# Editing a minibinder against a CheW-like domain

The target is a CheW-like domain-containing protein from Pleurocapsales.

Target sequence: MQSTEEKFLQFQLEGEELALLPAAIAPEIRLVAAEEILPVPHLPDWVLGIYQWRDEMLWLIDLSYLLGYAPLSWEGKHYAIVVEIEARSLGLVVPKVHGIEEYDWQQLHDPSDELFSPELMPFLQGFFLKNDQEILKLLMAKKIFLACSQKLIE

Starting minibinder: RKFLEKQGLSKAQKSRLLRRLGKEFVFDPPNLPSGDPLNPTPEQVLESLYEEHGDEPAFKKALKEAKQ

This is the structural model for those sequences.
């Protein structure tokens, strides 16, 4: 039986909403300016474009907008969370990154449509409560990848 | 591929070219280049931009500036 504690990257969506991804699938964070993004037309507005990262072009996604929040309000540069799953990579652009936090899987609450919007629900694994006051939304990177690939390769 | 083979650009020069072209053009290929279905390579993007815009003055200027 393995430990139920795990490290998560904590970050902020638009509207000061807090979210998490497992740190293990987010090996790198890049500081990105809007002008470094090569635009790609005829895609949903939450697709920002492609950005050179190492030897590949990453798709950059306005994560807040994808999830049903307001579009990113660019003020200078913002962080892109590079997410890797099964040798695939995406950059998730967010307003602010807070850092690494540890949470216990046994304290994860199941999401419900009474608490979260229909736009957000498909991406939620669950949520944690911080100090009995703040909801920390644990996102499923695989669902983010699926939503993006359906629009990018079709 | 043919374009880049003739140019002999270093990795750094390719990156500079991409950034300059991104200020002038969009990436709008009729089909995404082969390779990783989600992520094209910088070389695939550069070849596509050349195919679509290689005769345009802005492309030629960006190429000269990327070479120094």
């Amino acid at each position: 039986m393995q430990s139920t504690e795990e490290k998560f990257l904590q970050f902020q969506l638009e509207g000061e909403e807090l979210a998490l991804l497992p740190a293990a699938i987010a090996p790198e964070i890049r500081l990105v300016a809007a002008e470094e993004i090569l635009p790609v037309p005829h895609l949903p507005d939450w697709v920002l474009g492609i950005y050179q990262w190492r030897d590949e072009m990453l798709w950059l996604i306005d994560l807040s907008y994808l999830l049903g929040y307001a579009p990113l309000s660019w003020e200078g540069k913002h962080y892109a969370i590079v997410v890797e799953i099964e040798a695939r990579s995406l950059g998730l652009v967010v307003p602010k990154v807070h850092g690494i936090e540890e949470y216990d899987w046994q304290q994860l609450h199941d999401p419900s449509d009474e608490l979260f919007s229909p736009e957000l629900m498909p991406f939620l694994q669950g949520f944690f409560l911080k100090n009995d006051q703040e909801i920390l939304k644990l996102l499923m990177a695989k669902k983010i990848f699926l939503a993006c690939s359906q629009k990018l390769i079709e | 591929r043919k374009f880049l083979e003739k140019q002999g650009l270093s990795k750094a020069q390719k990156s500079r070219l991409l950034r300059r072209l991104g200020k002038e053009f969009v990436f709008d290929p009729p089909n995404l280049p082969s390779g990783d279905p989600l992520n094209p390579t910088p070389e695939q993007v550069l070849e596509s931009l050349y195919e679509e815009h290689g005769d345009e003055p802005a492309f030629k200027k960006a190429l000269k500036e990327a070479k120094q």

All structures and binding outcomes here are computed estimates, and none has been measured.

## 1. V26R

Does V26R make this a better binder? No, it is predicted to be a worse one. The binder's V26 sits in a loop and rests against the target's P39 and P41. With arginine there, the complex has no reliable placement. A long, charged side chain is probably a poor partner for these nonpolar rings, so valine stays.

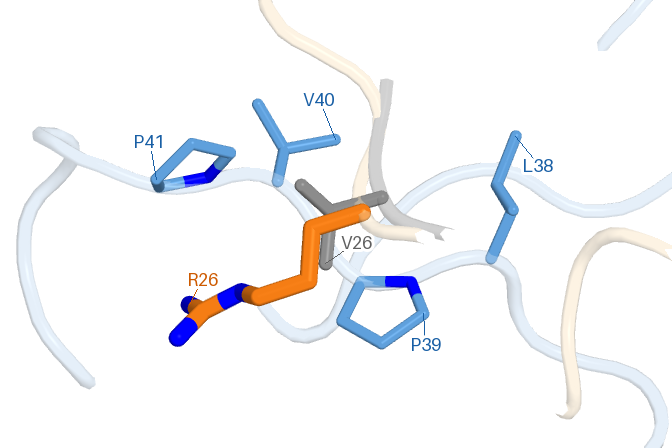
V26R beside target L38, P39, V40 and P41, with the old side chain gray, the new one orange and the target's residues blue. The close-ups each come from a single predicted structure, whose polar contacts are dashed; the discussion ignores those that don't recur across predictions.

## 2. P40E

Where does P40E stand relative to the working design? Far behind in predicted binding. The binder's loop residue P40 lies against target M57, and their backbones share a hydrogen bond. Glutamate leaves the binding mode uncertain. Proline restricts the backbone, so it may hold the loop in shape for that bond.

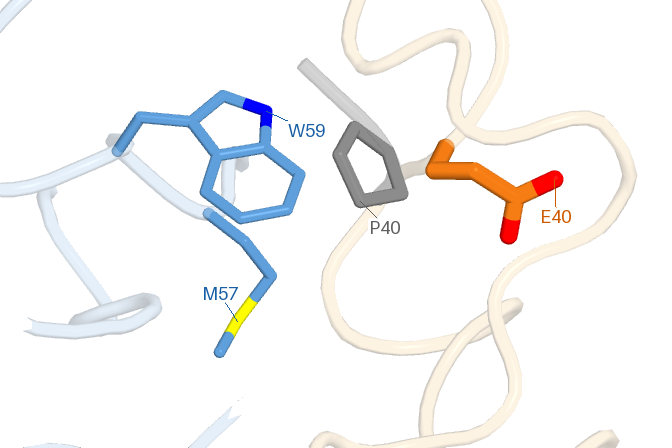
P40E near target M57 and W59, with the variant laid onto the earlier design's pose.

## 3. D28A + L32M + D36Y

True or false: D28A + L32M + D36Y would outperform the working design. False, it is expected to bind less well. Before these loop edits, the binder's D28 leans on target P41, L32 grazes target W59 and L152, and D36 has no lasting partner. Afterward no dependable pose emerges, and we cannot tell which edit is responsible.

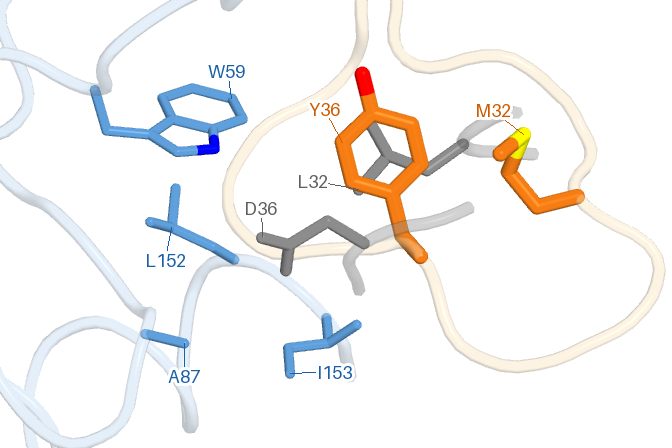
D36Y and L32M near target W59, A87, L152 and I153, with the variant laid onto the earlier design's pose.

## 4. L18K

Does L18K improve the binder? No, predicted binding is far worse. L18, on the binder's second helix, nestles against target Q52 and M57, while the lysine variant cannot be placed with confidence. The likely cost is putting a charge where a nonpolar side chain covers the methionine.

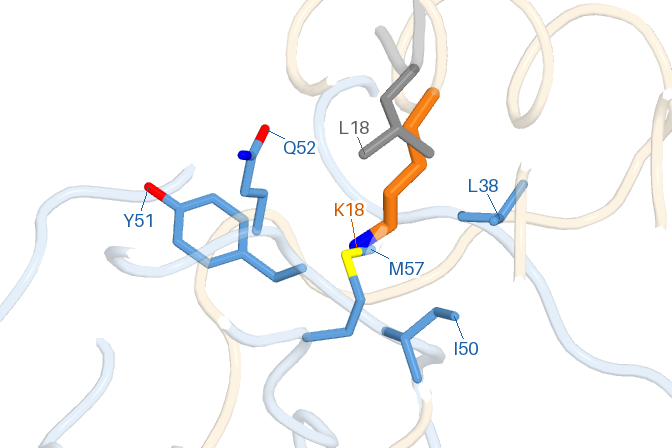
L18K near target L38, I50, Y51, Q52 and M57, with the variant laid onto the earlier design's pose.

## 5. S34L

Where does S34L fall against the working design? Ahead in predicted binding, so it is carried forward. Serine at this binder loop position makes no consistent contact, whereas leucine just reaches target I153. A larger, nonpolar side chain may suit that neighborhood, though so light a touch hardly explains the gain.

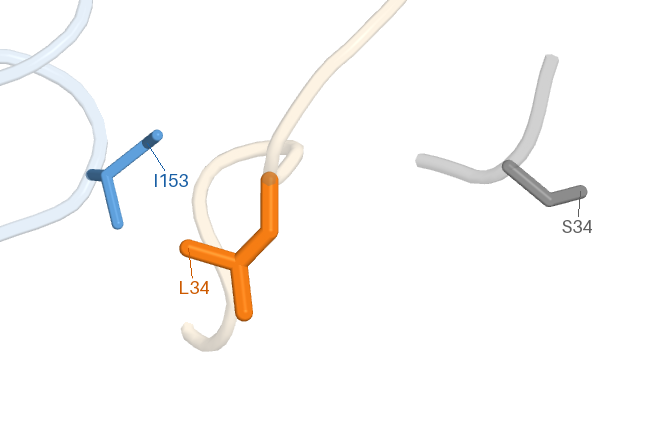
S34L near target I153, with the old binder laid onto the new pose.

## 6. L38I

True or false: L38I would beat the working design. False, the two are predicted to be about level. The binder's loop residue L38 contacts target S149 and makes a backbone hydrogen bond to target W59. Isoleucine gives up the first and retains the second, which suggests that the precise side-chain shape matters little here. Leucine stays.

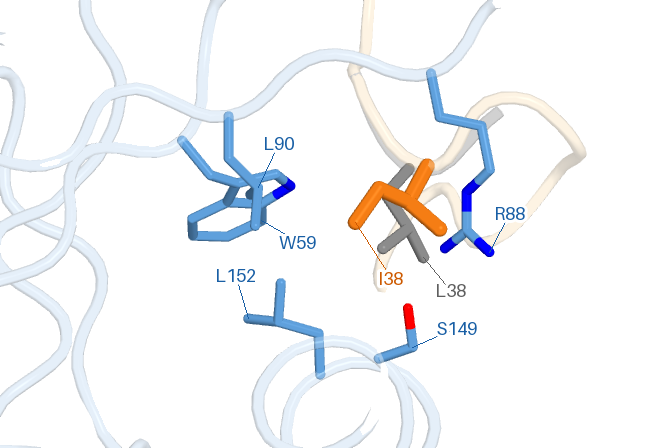
The binder's L38I beside target W59, R88, L90, S149 and L152.

## 7. S15V + F27Y + L34F

Does S15V + F27Y + L34F make a better binder? Yes, by prediction, and all three edits enter the working design. On the binder's second helix, V15 replaces a hydrogen bond to target Q52 with packing against it. In the loop, Y27 does what phenylalanine did, lying against target L38, V40 and I50 and bonding backbone to backbone with target P39.

The binder's F34 now presses on target L152, where leucine only brushed target I153. The unedited binder residue R19 also gains a salt bridge to target E36. Better packing and charge pairing may both help, but no single edit can claim the credit.

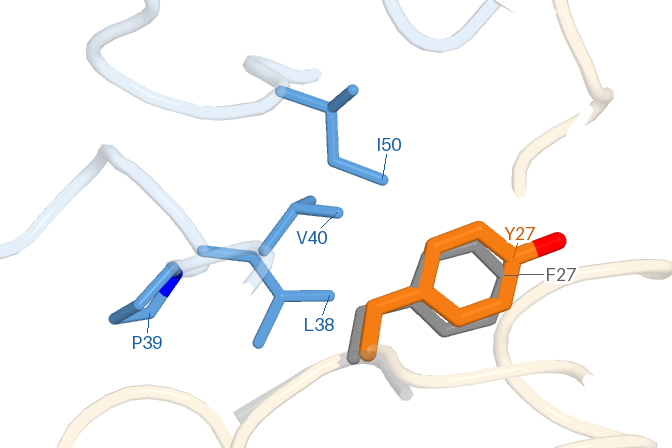
F27Y beside target L38, P39, V40 and I50.

## 8. L32T

How does L32T compare with the working design? It comes out ahead in predicted binding and is kept. Leucine in this binder loop contacts target W59, and threonine contacts both W59 and L43. Its binder neighbors gain too: P33 meets target W59, and F34 reaches target L43 and W46. The smaller, branched side chain may let the loop settle more closely onto this hydrophobic patch.

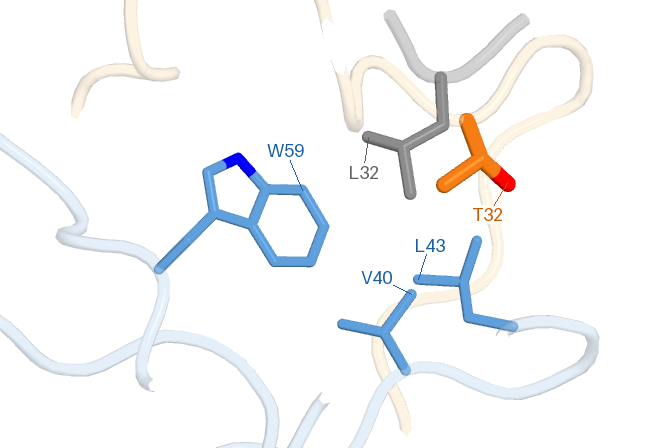
L32T beside target V40, L43 and W59.

## 9. A12D + R19M + F34L

True or false: A12D + R19M + F34L would outperform the working design. False, it is predicted to fall far short. Position 12, on the binder's second helix, has no stable contact either way. M19 merely skims target E36, losing the salt bridge. The binder's F34 sits among target L43, W46, V47, W59, I61 and C148, but leucine only grazes target L152.

The pose shifts, parting binder V26 from target P39 and binder Y27 from target L38 and P39. Losing either the charge pair or the aromatic ring could account for the drop.

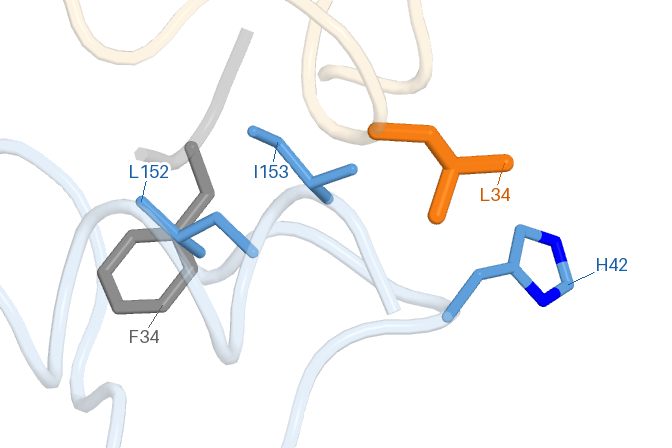
F34L near target H42, L152 and I153, with the old binder laid onto the new pose.

## 10. P40I

Is the binder better with P40I? No, it is modelled as far worse. Isoleucine keeps the backbone hydrogen bond to target M57 and adds packing with target M57 and W59. Yet the pose moves: binder T32 and F34 lose target L43, and binder P33 loses target W59. Since both a charged and a nonpolar replacement fare badly, proline's control of loop shape is probably what counts.

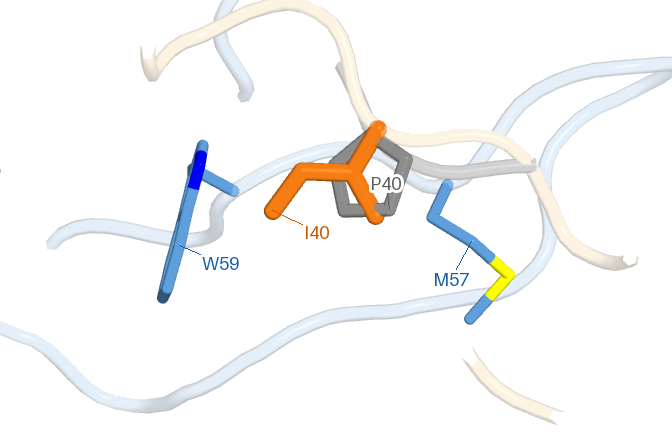
P40I beside target M57 and W59.

## 11. N31F + F34L + N39S

Where does N31F + F34L + N39S stand? Far behind the working design in predicted binding, with no trustworthy pose. The binder's N31 has no regular partner, but these loop edits also remove F34 from its hydrophobic patch and replace N39. That asparagine lies against target E56 and hydrogen-bonds to both E56 and the backbone of target S89. Serine may be too short to do the same, though the effects cannot be separated.

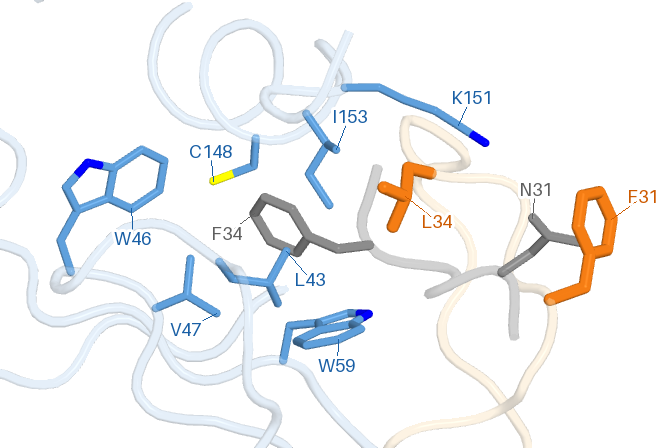
F34L and N31F near target L43, W46, V47, W59, C148, K151 and I153, with the variant laid onto the earlier design's pose.

## 12. R19M

True or false: R19M alone would beat the working design. False, it is expected to bind far less well. Methionine on the binder's second helix trades the salt bridge with target E36 for packing against target L38. Other new contacts appear, including binder L18 with target L38 and binder P33 with target L43.

As in variant 9, however, binder V26 loses target P39, and binder Y27 loses target L38 and its backbone bond to P39. The salt bridge seems to help keep that neighboring loop seated.

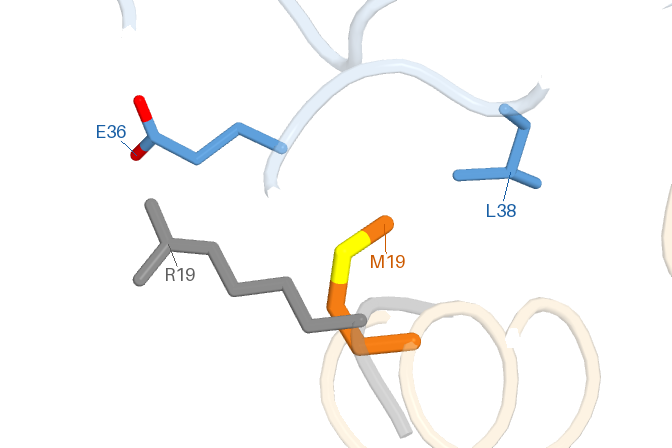
R19M beside target E36 and L38.

## 13. Y27F + P37D + N39S

Does Y27F + P37D + N39S improve binding? No, the prediction is far worse. In the binder's loop, F27 preserves tyrosine's contacts, and D37 grazes target R88 just as proline does. S39 loses the hydrogen bonds to target E56 and S89 and only brushes target M57 and W59. Binder P42 gains target Q52, while binder T32 loses target L43. The missing hydrogen bonds are a plausible cause, but removing proline could also loosen the loop.

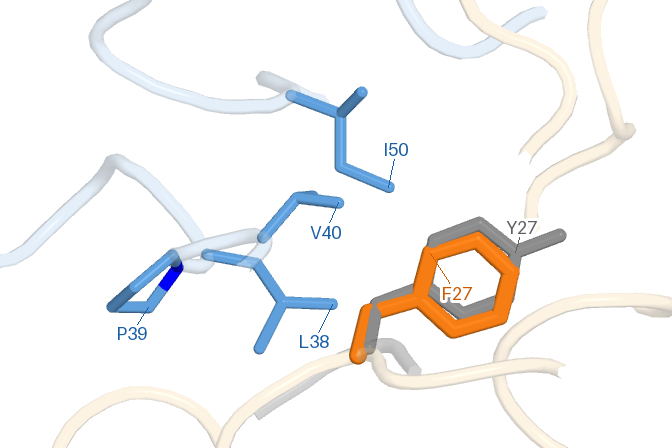
Y27F beside target L38, P39, V40 and I50.

## 14. P33Q + D36E + T41Y

Where does P33Q + D36E + T41Y place against the working design? Far behind in predicted binding, and its position on the target is unresolved. Among the original binder loop residues, P33 rests on target W59, D36 skims target R88, and T41 lightly touches target D55 and M57. Losing a proline ring against tryptophan may hurt, as may tyrosine's bulk, but neither is tested alone.

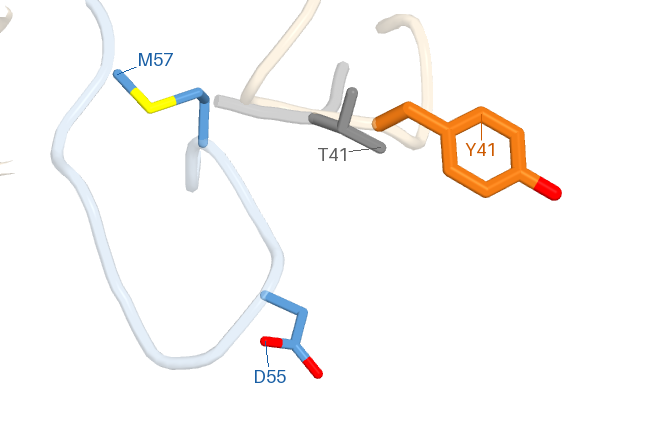
T41Y near target D55 and M57, with the variant laid onto the earlier design's pose.

## 15. L18F + F34W + N39H

True or false: L18F + F34W + N39H would outperform the working design. False, it is computed to bind far worse. The binder's F18 keeps leucine's contacts with target Q52 and M57. But W34 leaves the hydrophobic patch and scarcely reaches target I153, and H39 has no lasting partner.

Binder V15 loses target Q52, P33 loses target W59, and P40 loses its backbone bond to target M57. New contacts, such as binder K23 with target E35, evidently do not compensate. Tryptophan may be too large for the patch, although the other edits share the suspicion.

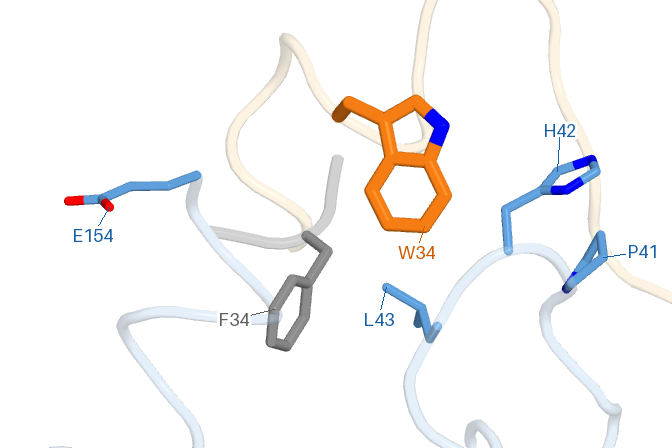
F34W near target P41, H42, L43 and E154, with the old binder laid onto the new pose.

## 16. D28A

Does D28A by itself make a better binder? No, it is predicted to make a far worse one. Alanine still touches target P41, so the local contact does not explain the loss. Farther along the binder's loop, F34 leaves target L43 and W46 and picks up target S149 and L152. Aspartate may help shape the loop that positions this ring.

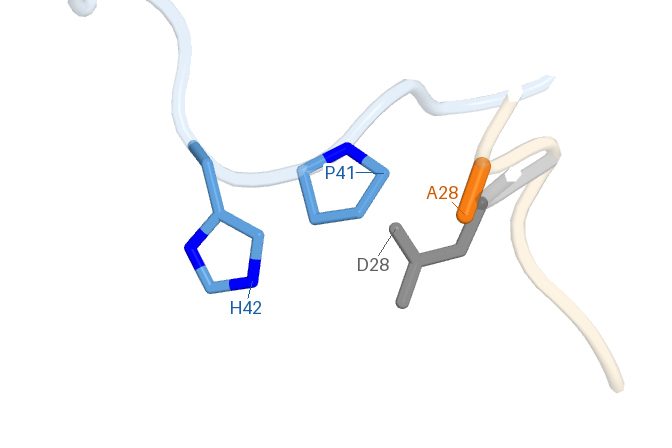
D28A beside target P41 and H42.

## What this target wants from a binder

The best design overall is variant 8, which differs from the start by S15V + F27Y + L32T + S34F. It is predicted to bind far better than the start, with a confidently modelled interface.

Final sequence: RKFLEKQGLSKAQKVRLLRRLGKEFVYDPPNTPFGDPLNPTPEQVLESLYEEHGDEPAFKKALKEAKQ

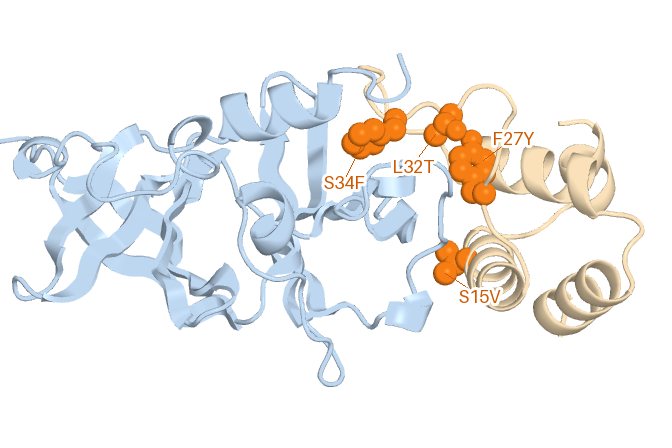
The whole final complex, with the target pale blue, the binder pale orange and the side chains that differ from the start as orange spheres.

The predictions favor a carefully shaped binder loop covering the target's hydrophobic patch around L43, W46 and W59. Binder F34 sits in that patch, with a small T32 and P33 alongside. Leucine and tryptophan at 34 do not hold this place, though they replace phenylalanine only together with other edits. Binder V26 suits the target's P39 and P41, and an aromatic ring at binder position 27 covers target L38, V40 and I50.

On the second helix, the predictions favor a nonpolar L18 against target M57 and a positively charged R19 opposite target E36. They also favor keeping binder D28 and P40, probably for loop shape, and, less certainly, N39 for its hydrogen bonds. The binder's third helix adds P42 and V45 around target M57.

The changes to avoid, by these predictions, are putting a charge at binder position 18, 26 or 40, removing the charge at 19, and gaining a local contact at the cost of unseating the loop.